# Fitting a nanobody to a Pseudomonas acyl carrier protein

The nanobody in this tutorial covers a largely helical surface of an acyl carrier protein from an unclassified Pseudomonas. Nonpolar side chains lie beside an aspartate there, and an arginine-rich tail extends the site.

Target sequence: MDREGVTQRVLDALGIILVDKSHIRDNATFAEMLLDDDDVQMLLERLEETFGCQFPQRVRESARKRPDRVSVPVIVDLIMLMGRDLPGRRLRR

Starting nanobody: EVQLQASGGGLVQPGGSLRLSCAASGISVSTVFLSWYRQAPGKQREVVATITAFGYTLYQDSVEGRFTISRDMAKNTVYLQMNSLKPEDTAVYFCNAIDMGRGDREYWGQGTQVTVSS

Predicted starting complex, target first:
């Protein structure tokens, strides 16, 4: 699945989770979309099921501490990276 | 043509620091996934750190808190700041770029030796 397809799946998941959809954009940060901790947990769990992956534990921490630094493109980056086994050791999740 | 030129290796005492640099040409460091790998003698090459296209960073457990990957868009360069170095960090270090937007093309730099003497 290419980057555009992954992005659309992330946007679809946000549309299911968020009541107020007016801030959802393909370049939005979690801060801009007003995600709280429960929203982040639901989003990441849904995406983990959709893509068969596990997000690094730090993603939840980053979203809580710096929601201005976690965005739709960052989440898409992580999904695409986790879909590709790197040579040698896997990075910490 | 894409080229990655790594530098900054050397000999350092335990607890010391080094900064590795990887200057890129033919690609922009802002549009690709950039990683540092290392390979110790007799071992498989392993990923140490990655910075994704949109700037998220990931680290191998053994280097977390000690190593920092970063990039400078103006210089088109990726760095690995290595602090609190240990003898087990001794390896040849390689920079790597993956352009996932264009056929998942992968590029490697030459290695730079890091030796942490006990």
């Amino acid at each position: 699945m290419d980057r555009e397809g992954v992005t659309q799946r992330v946007l679809d998941a946000l549309g299911i989770i968020l009541v107020d959809k007016s801030h959802i954009r393909d370049n939005a940060t979690f801060a801009e979309m007003l995600l709280d901790d429960d929203d982040v947990q639901m989003l990441l769990e849904r995406l983990e099921e959709t893509f068969g992956c596990q997000f690094p534990q730090r993603v939840r921490e980053s979203a809580r501490k710096r929601p201005d630094r976690v965005s739709v493109p960052v989440i898409v980056d992580l999904i695409m990276l986790m879909g590709r086994d790197l040579p040698g050791r896997r990075l910490r999740r | 043509e894409v080229q990655l030129q790594a530098s900054g290796g050397g000999l350092v005492q335990p607890g010391g620091s080094l900064r590795l640099s990887c200057a890129a040409s033919g690609i922009s460091v802002s549009t690709v996934f950039l990683s540092w790998y290392r390979q110790a003698p007799g071992k498989q090459r392993e990923v140490v750190a990655t910075i994704t296209a949109f700037g998220y960073t990931l680290y191998q457990d053994s280097v977390e808190g000690r190593f920092t990957i970063s990039r400078d868009m103006a210089k088109n360069t990726v760095y690995l700041q290595m602090n609190s170095l240990k003898p087990e960090d001794t390896a040849v270090y390689f920079c790597n770029a993956i352009d996932m937007g264009r056929g998942d093309r992968e590029y490697w730099g030459q290695g730079t030796q890091v030796t942490v003497s006990s």

All structures and effects described here are computed, and none has been confirmed by experiment. Residues are numbered sequentially along each chain, without an antibody numbering scheme.

At the start, the binder's CDR1 and CDR2 loops gather around target Asp77, Leu78 and Leu81. CDR3 faces target Arg84, while framework residues reach target Arg58 and the tail. Each round modifies the best design so far, called the parent.

## Round 1: Ile98Leu

The CDR3 substitution Ile98Leu ranks better than the starting design and is carried forward. Both side chains rest against target Arg84. Leucine is as large as isoleucine but branches farther from the backbone, which may ease the fit, though the unchanged contact does not explain the gain.

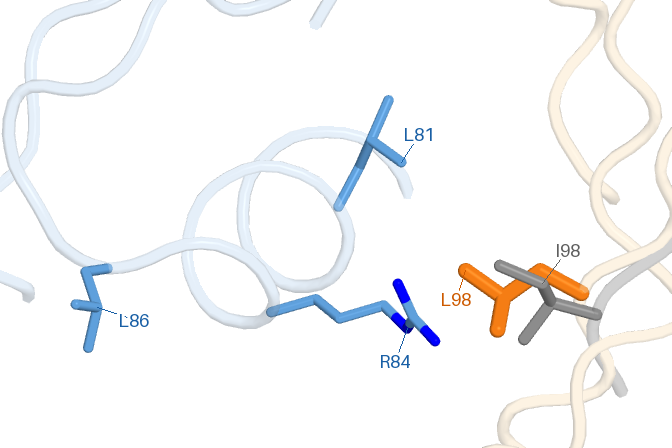
Ile98Leu, with the old side chain in gray, the new one in orange, and target Leu81, Arg84 and Leu86 in blue. Throughout, dashed lines are the polar contacts of just the one model drawn; the discussion ignores those that don't recur across predictions.

## Round 2: Phe33Tyr, Phe54Ser, Thr57Pro, Met100Leu

Together, Phe33Tyr, Phe54Ser, Thr57Pro and Met100Leu make a far poorer predicted binder. The new Tyr33 and Ser54 add hydrogen bonds to target Asp77, but Ser54 gives up the ring's packing against target Arg3 and Asp77, and binder Leu100 loses target Leu81. Proline makes no lasting target contact and might strain CDR2. No single cause can be isolated, but extra hydrogen bonds evidently do not guarantee a better rank.

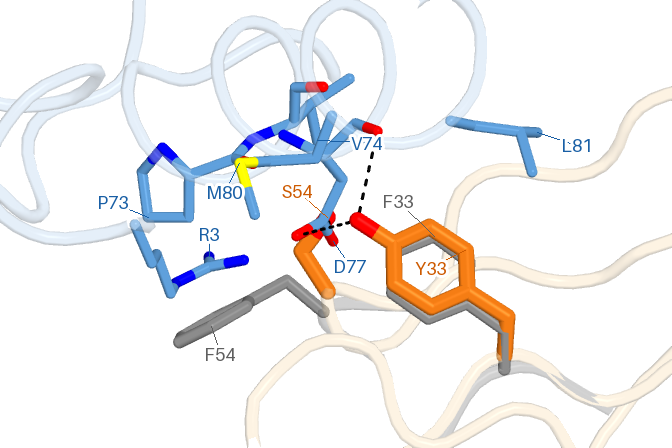
Phe54Ser and Phe33Tyr beside target Arg3, Pro73, Asp77 and Leu81.

## Round 3: Thr52Ala

Thr52Ala ranks far worse than the parent. The CDR2 threonine both presses against target Asp77 and hydrogen-bonds to it. Alanine lacks the hydroxyl and the methyl branch, and the variant cannot be placed reliably on the target. Either missing group could be responsible.

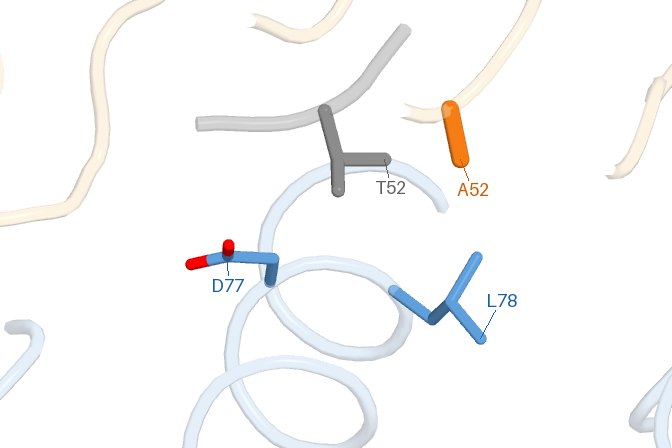
Thr52Ala next to target Asp77 and Leu78.

## Round 4: Phe33Tyr, Thr50Ile, Leu58Ile, Asp104Asn

Combining Phe33Tyr, Thr50Ile, Leu58Ile and Asp104Asn is predicted to impair binding severely. In the parent, Phe33 covers target Asp77 and Leu81, and binder Leu58 meets target Leu78 and Leu91, while binder Thr50 and Asp104 only graze the surface. The variant's binding mode is too uncertain to show which of these modest-looking changes does the harm.

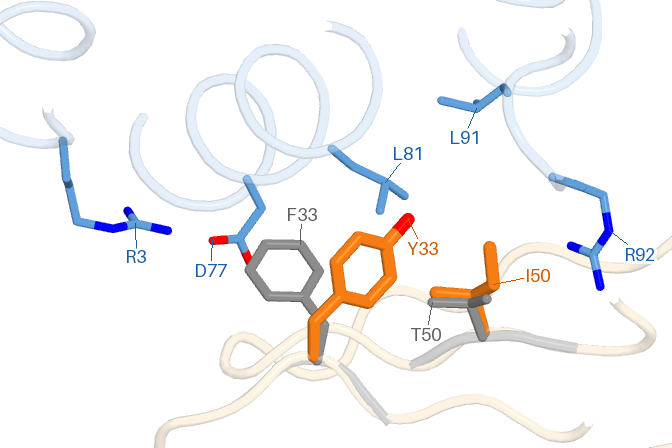
Phe33Tyr and Thr50Ile overlaid on the parent's pose, near target Asp77, Leu81 and Leu91.

## Round 5: Phe33Tyr, Leu58Asn, Tyr59Lys, Leu98Glu

With Phe33Tyr, Leu58Asn, Tyr59Lys and Leu98Glu, the design ranks far worse. A glutamate near target Arg84 could in principle form a salt bridge, but no dependable complex emerges. Replacing interface leucines with polar residues may cost too much nonpolar contact, although the substitutions cannot be judged separately.

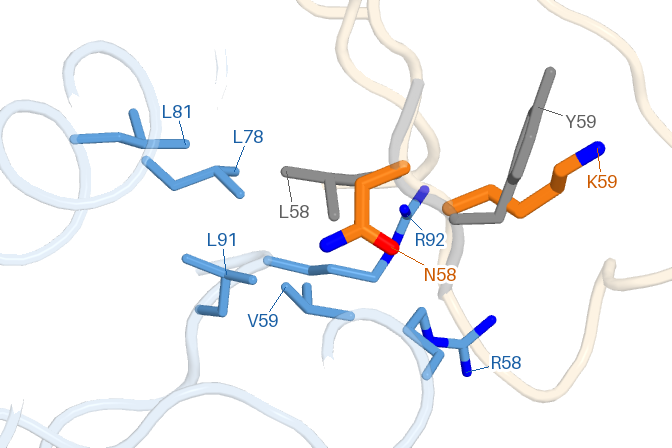
Leu58Asn and Tyr59Lys overlaid on the parent's pose, near target Arg58, Leu78 and Leu91.

## Round 6: Ala53Pro

Ala53Pro is predicted to improve binding, and it joins Leu98 in the parent. Alanine's backbone hydrogen-bonds to target Asp77. Proline has no amide hydrogen to donate and instead lays its ring against that aspartate, and the nanobody shifts on the target. The added packing or a stiffer CDR2 may outweigh the lost bond.

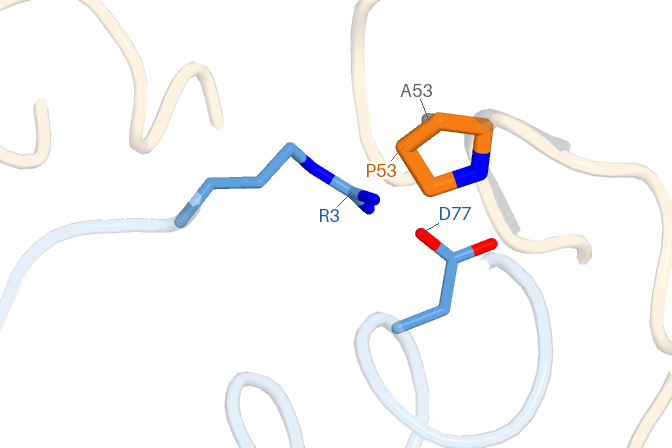
Ala53Pro beside target Arg3 and Asp77.

## Round 7: Leu58Arg

Leu58Arg gives a much poorer predicted binder. The parent's leucine lies against target Leu78, whereas the variant has no convincing placement. A long, charged side chain probably suits this nonpolar spot badly, and the target's own Arg58 nearby may repel it.

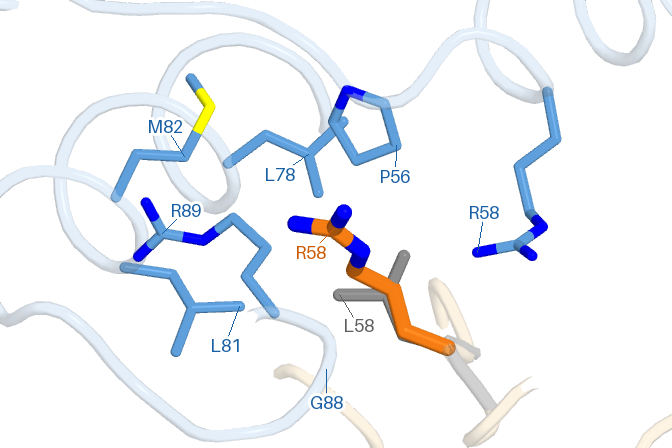
Leu58Arg overlaid on the parent's pose, among target Pro56, Arg58, Leu78 and Leu81.

## Round 8: Tyr59Gln

Tyr59Gln leaves the ranking essentially unchanged, so the parent keeps its tyrosine. That residue only brushes target Arg58. Glutamine forms a hydrogen bond to the arginine, and binder Leu58 also comes into contact with it. Such a bond may bring little net benefit because both partners must give up bonds to water.

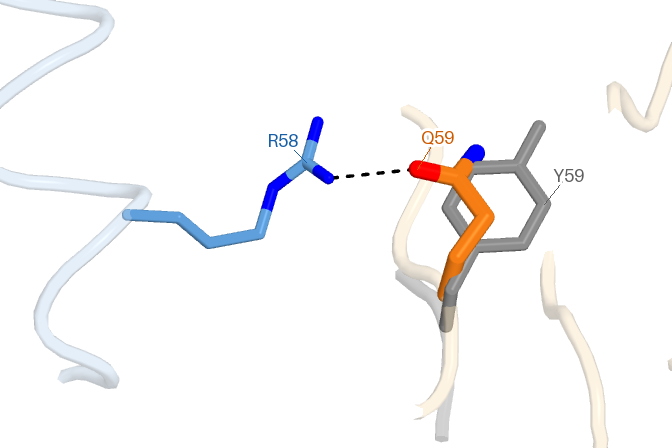
Tyr59Gln next to target Arg58.

## Round 9: Tyr56Asn

Tyr56Asn is predicted to impair binding sharply. The CDR2 tyrosine nestles among target Val59, Ser62, Val74 and Leu78 and hydrogen-bonds to the serine, linking separate helical stretches. With asparagine, the modelled complex is unreliable. This short polar residue probably cannot supply the ring's reach or nonpolar surface.

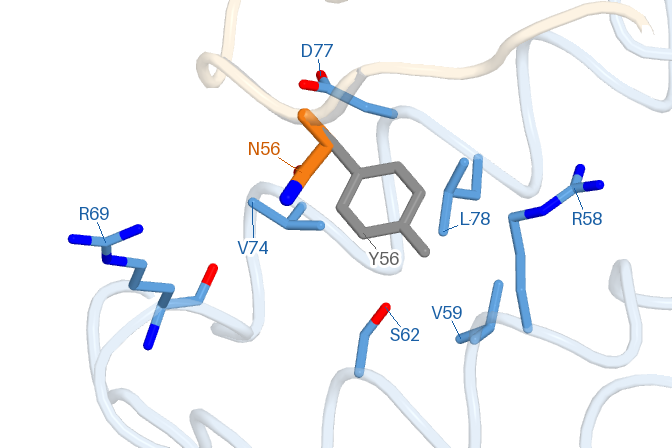
Tyr56Asn overlaid on the parent's pose, among target Val59, Ser62, Val74 and Leu78.

## Round 10: Phe54Gln

The Phe54Gln variant ranks far worse. Phenylalanine spreads across target Arg3, Pro73, Val74 and Asp77. Glutamine preserves the backbone hydrogen bond to the aspartate but loses touch with target Arg3 and Val74. Its polar amide may be a poor match for this partly nonpolar patch.

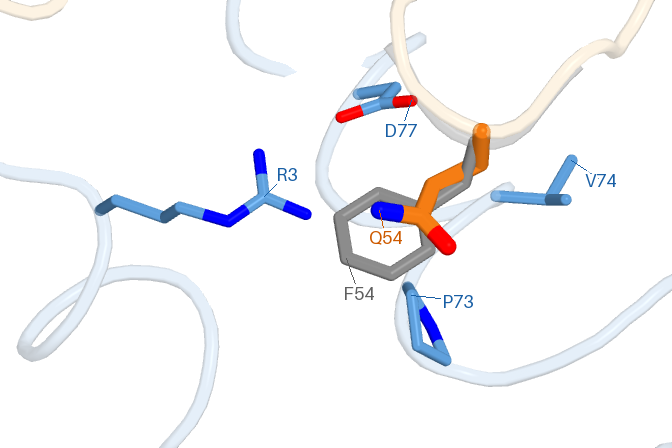
Phe54Gln beside target Arg3, Pro73, Val74 and Asp77.

## Round 11: Pro53Leu, Tyr56Lys, Leu58Val, Leu98Val

Pro53Leu, Tyr56Lys, Leu58Val and Leu98Val yield a far poorer predicted binder, whose position on the target is unresolved. The set replaces both earlier gains, including the leucine that now touches target Arg84 and Leu86. It also puts a charge where the tyrosine ring meets target Val59, Val74 and Leu78. Any of these changes could contribute.

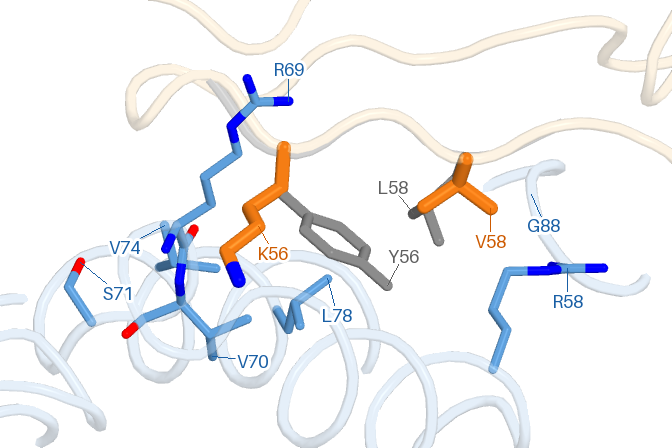
Tyr56Lys and Leu58Val overlaid on the parent's pose, near target Arg58, Val74 and Leu78.

## Round 12: Thr50Gln, Phe54Val, Leu58Tyr, Glu106Gln

A design carrying Thr50Gln, Phe54Val, Leu58Tyr and Glu106Gln ranks much worse. It removes the charge that lets binder Glu106 form a salt bridge with target Arg84, shrinks the side chain over target Pro73, and adds bulk near target Leu78 and Leu81. Without a trustworthy structure, these remain only candidate causes.

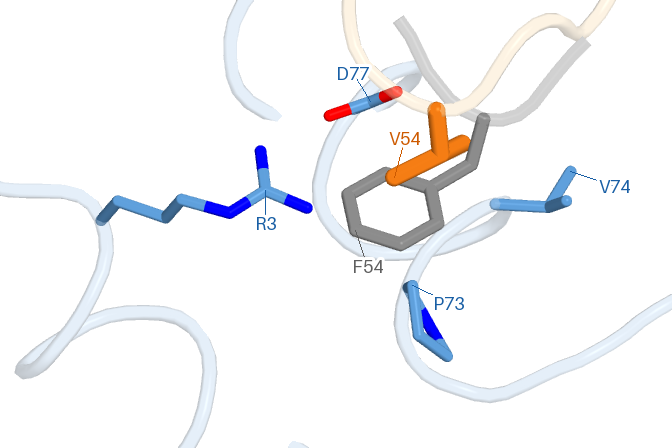
Phe54Val with target Arg3, Pro73, Val74 and Asp77.

## Round 13: Phe33Tyr, Phe54Arg, Tyr56Gln, Tyr59Gln

Introducing Phe33Tyr, Phe54Arg, Tyr56Gln and Tyr59Gln greatly impairs predicted binding and leaves no clear binding mode. Tyr59Gln is neutral alone, so suspicion falls more on losing the binder's rings at 54 and 56, which both touch target Val74. That inference agrees with rounds 9 and 10.

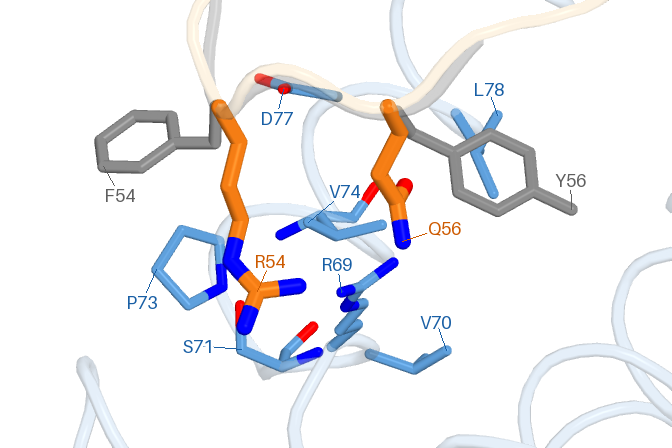
Phe54Arg and Tyr56Gln overlaid on the parent's pose, near target Pro73, Val74, Asp77 and Leu78.

## Round 14: Thr52Gly

Thr52Gly makes a far poorer predicted binder. Glycine loses both the hydrogen bond and the packing at target Asp77. Elsewhere, binder Tyr37 gains a hydrogen bond to target Arg89 and binder Met100 reaches target Leu81, without making up the difference. As with alanine, a smaller residue here seems to leave the aspartate poorly covered.

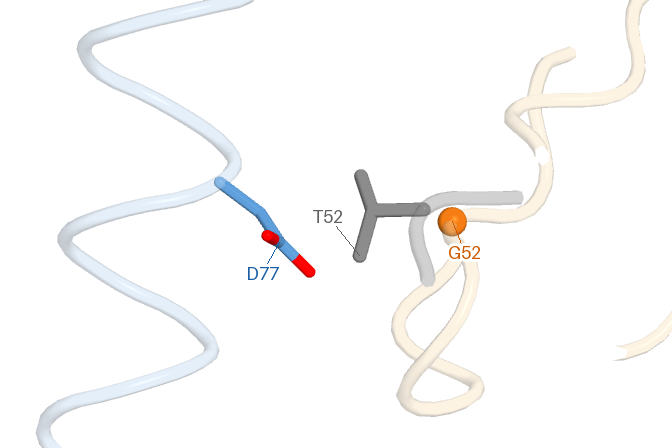
Thr52Gly next to target Asp77.

## Round 15: Thr52Asn, Tyr56Met, Tyr59Trp, Asp104Trp

The combination of Thr52Asn, Tyr56Met, Tyr59Trp and Asp104Trp ranks far worse and cannot be positioned with confidence. Asparagine changes the shape presented to target Asp77, and methionine lacks the hydroxyl that tyrosine offers target Ser62. Bulky tryptophans also replace residues that scarcely reach the target. Their separate effects are unknown.

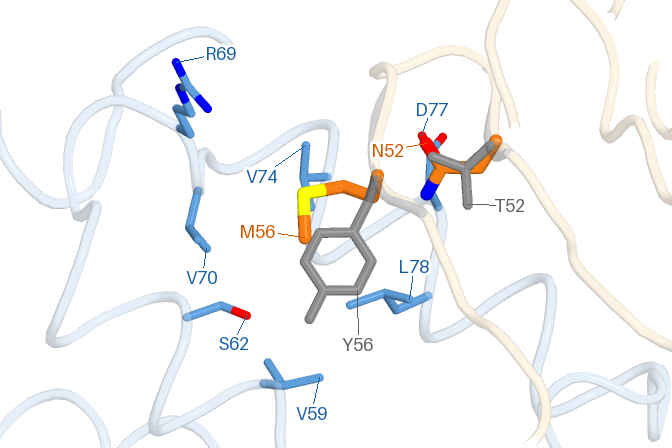
Tyr56Met and Thr52Asn overlaid on the parent's pose, near target Ser62, Val74, Asp77 and Leu78.

## Round 16: Phe33Tyr, Thr52Val, Thr57Ile, Met100Leu

Together, Phe33Tyr, Thr52Val, Thr57Ile and Met100Leu make a better predicted binder, and all four pass into the parent. Binder Tyr33 keeps the ring contacts with target Asp77 and Leu81 and adds a hydrogen bond to the aspartate's backbone. Binder Val52 still rests on that aspartate, though threonine's hydrogen bond is gone. The new Leu100 touches target Met80 and Arg84 just as methionine does, and binder Ile57 makes no persistent contact.

No substitution can claim the gain alone, and Phe33Tyr and Met100Leu also occur in poorly ranked sets. Still, valine has nearly the shape of threonine. Set beside the alanine and glycine results, this suggests that a compact branched side chain matters more at binder position 52 than a hydroxyl.

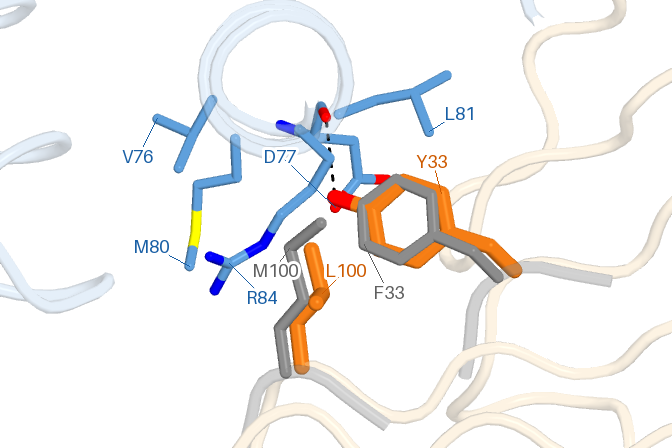
Phe33Tyr and Met100Leu beside target Asp77, Met80, Leu81 and Arg84.

## Round 17: Phe54Val

On its own, Phe54Val ranks worse than the new parent. Valine retains contact with target Pro73, Val74 and Asp77, along with the backbone hydrogen bond, but does not reach target Arg3. Binder Leu58 also parts from target Pro56. Nonpolar character alone does not appear sufficient at binder position 54.

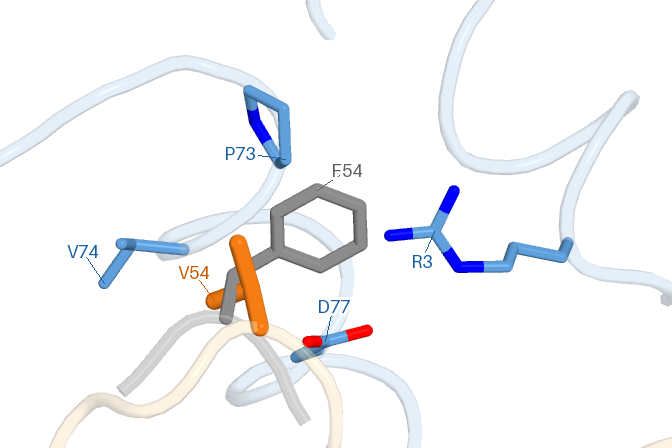
Phe54Val beside target Arg3, Pro73, Val74 and Asp77.

## Round 18: Phe54Ala

Phe54Ala ranks about level with the parent, which stays as it is. Alanine keeps the backbone bond to target Asp77 and touches target Pro73 and Val74. It loses the same contacts as valine, plus the packing against the aspartate, so lost contacts do not explain why valine fares worse. A ring is evidently dispensable in this parent, and valine's branching close to the backbone may simply suit the loop less well.

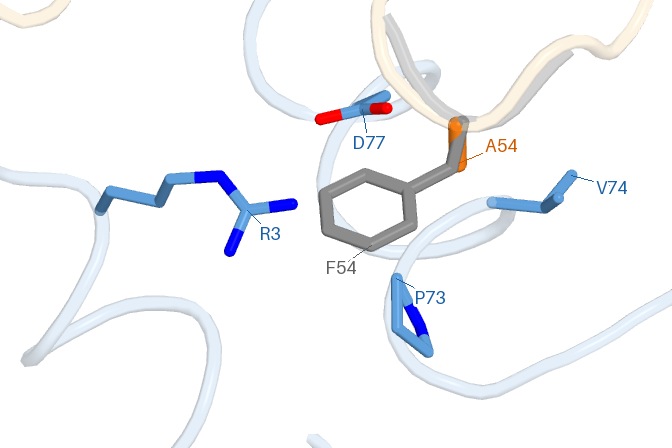
Phe54Ala beside target Arg3, Pro73, Val74 and Asp77.

## Round 19: Tyr33Phe, Phe54Gln, Tyr59Arg, Leu100Tyr

Tyr33Phe, Phe54Gln, Tyr59Arg and Leu100Tyr are jointly predicted to impair binding greatly. New hydrogen bonds join the backbone of binder Arg59 to target Arg58, and binder Tyr100 to the backbone of target Met80, while binder Leu98 regains target Arg84. Against this, binder position 33 loses its bond to target Asp77, and binder Leu58 leaves target Pro56. Given round 10, the glutamine is a plausible contributor, though it is not isolated here.

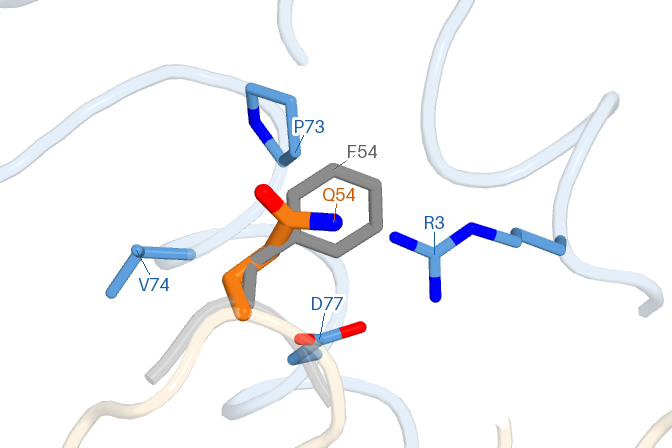
Phe54Gln with target Arg3, Pro73, Val74 and Asp77.

## The resulting design

The best design overall comes from round 16 and ranks far better than the start, with a confidently modelled interface. It carries Phe33Tyr, Thr52Val, Ala53Pro, Thr57Ile, Ile98Leu and Met100Leu.

Final nanobody: EVQLQASGGGLVQPGGSLRLSCAASGISVSTVYLSWYRQAPGKQREVVATIVPFGYILYQDSVEGRFTISRDMAKNTVYLQMNSLKPEDTAVYFCNALDLGRGDREYWGQGTQVTVSS

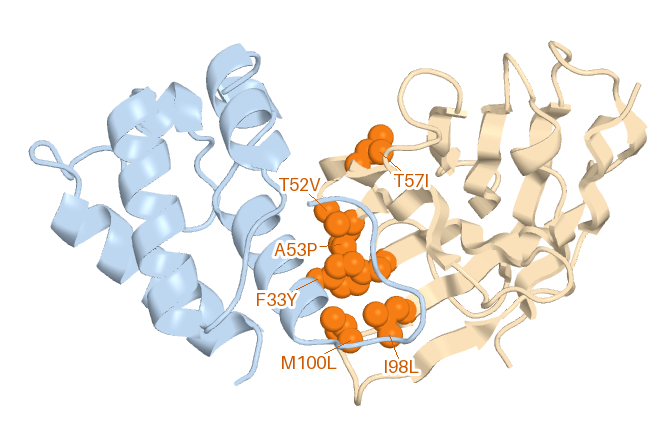
The whole final complex, with the target in pale blue, the binder in pale orange, and side chains that differ from the start as orange spheres.

## What this target wants from a binder

The predictions favor a close fit around target Asp77. The binder supplies it with an aromatic ring at 33, a compact branched residue such as valine or threonine at 52, proline at 53 and a backbone hydrogen bond from 54. Phenylalanine and alanine serve about equally at 54, while valine and especially glutamine rank worse.

Beside this center, the predictions favor binder Tyr56, whose ring meets target Val59, Val74 and Leu78 and whose hydroxyl reaches target Ser62. Binder Leu58 adds nonpolar contact, ending against target Pro56 and Leu91. In CDR3, leucine is preferred over isoleucine at 98, and leucine at 100 fits against target Met80 and Arg84. Binder Glu64 and Asp104 pair with target Arg58 and Arg84 respectively, though neither salt bridge is tested alone.

The clearest binder changes to avoid are shrinking position 52, replacing Tyr56 with a short polar residue, and placing glutamine at 54 or arginine at 58. Across these predictions, preserving the shape and nonpolar character of CDR2 appears to count for more than adding hydrogen bonds.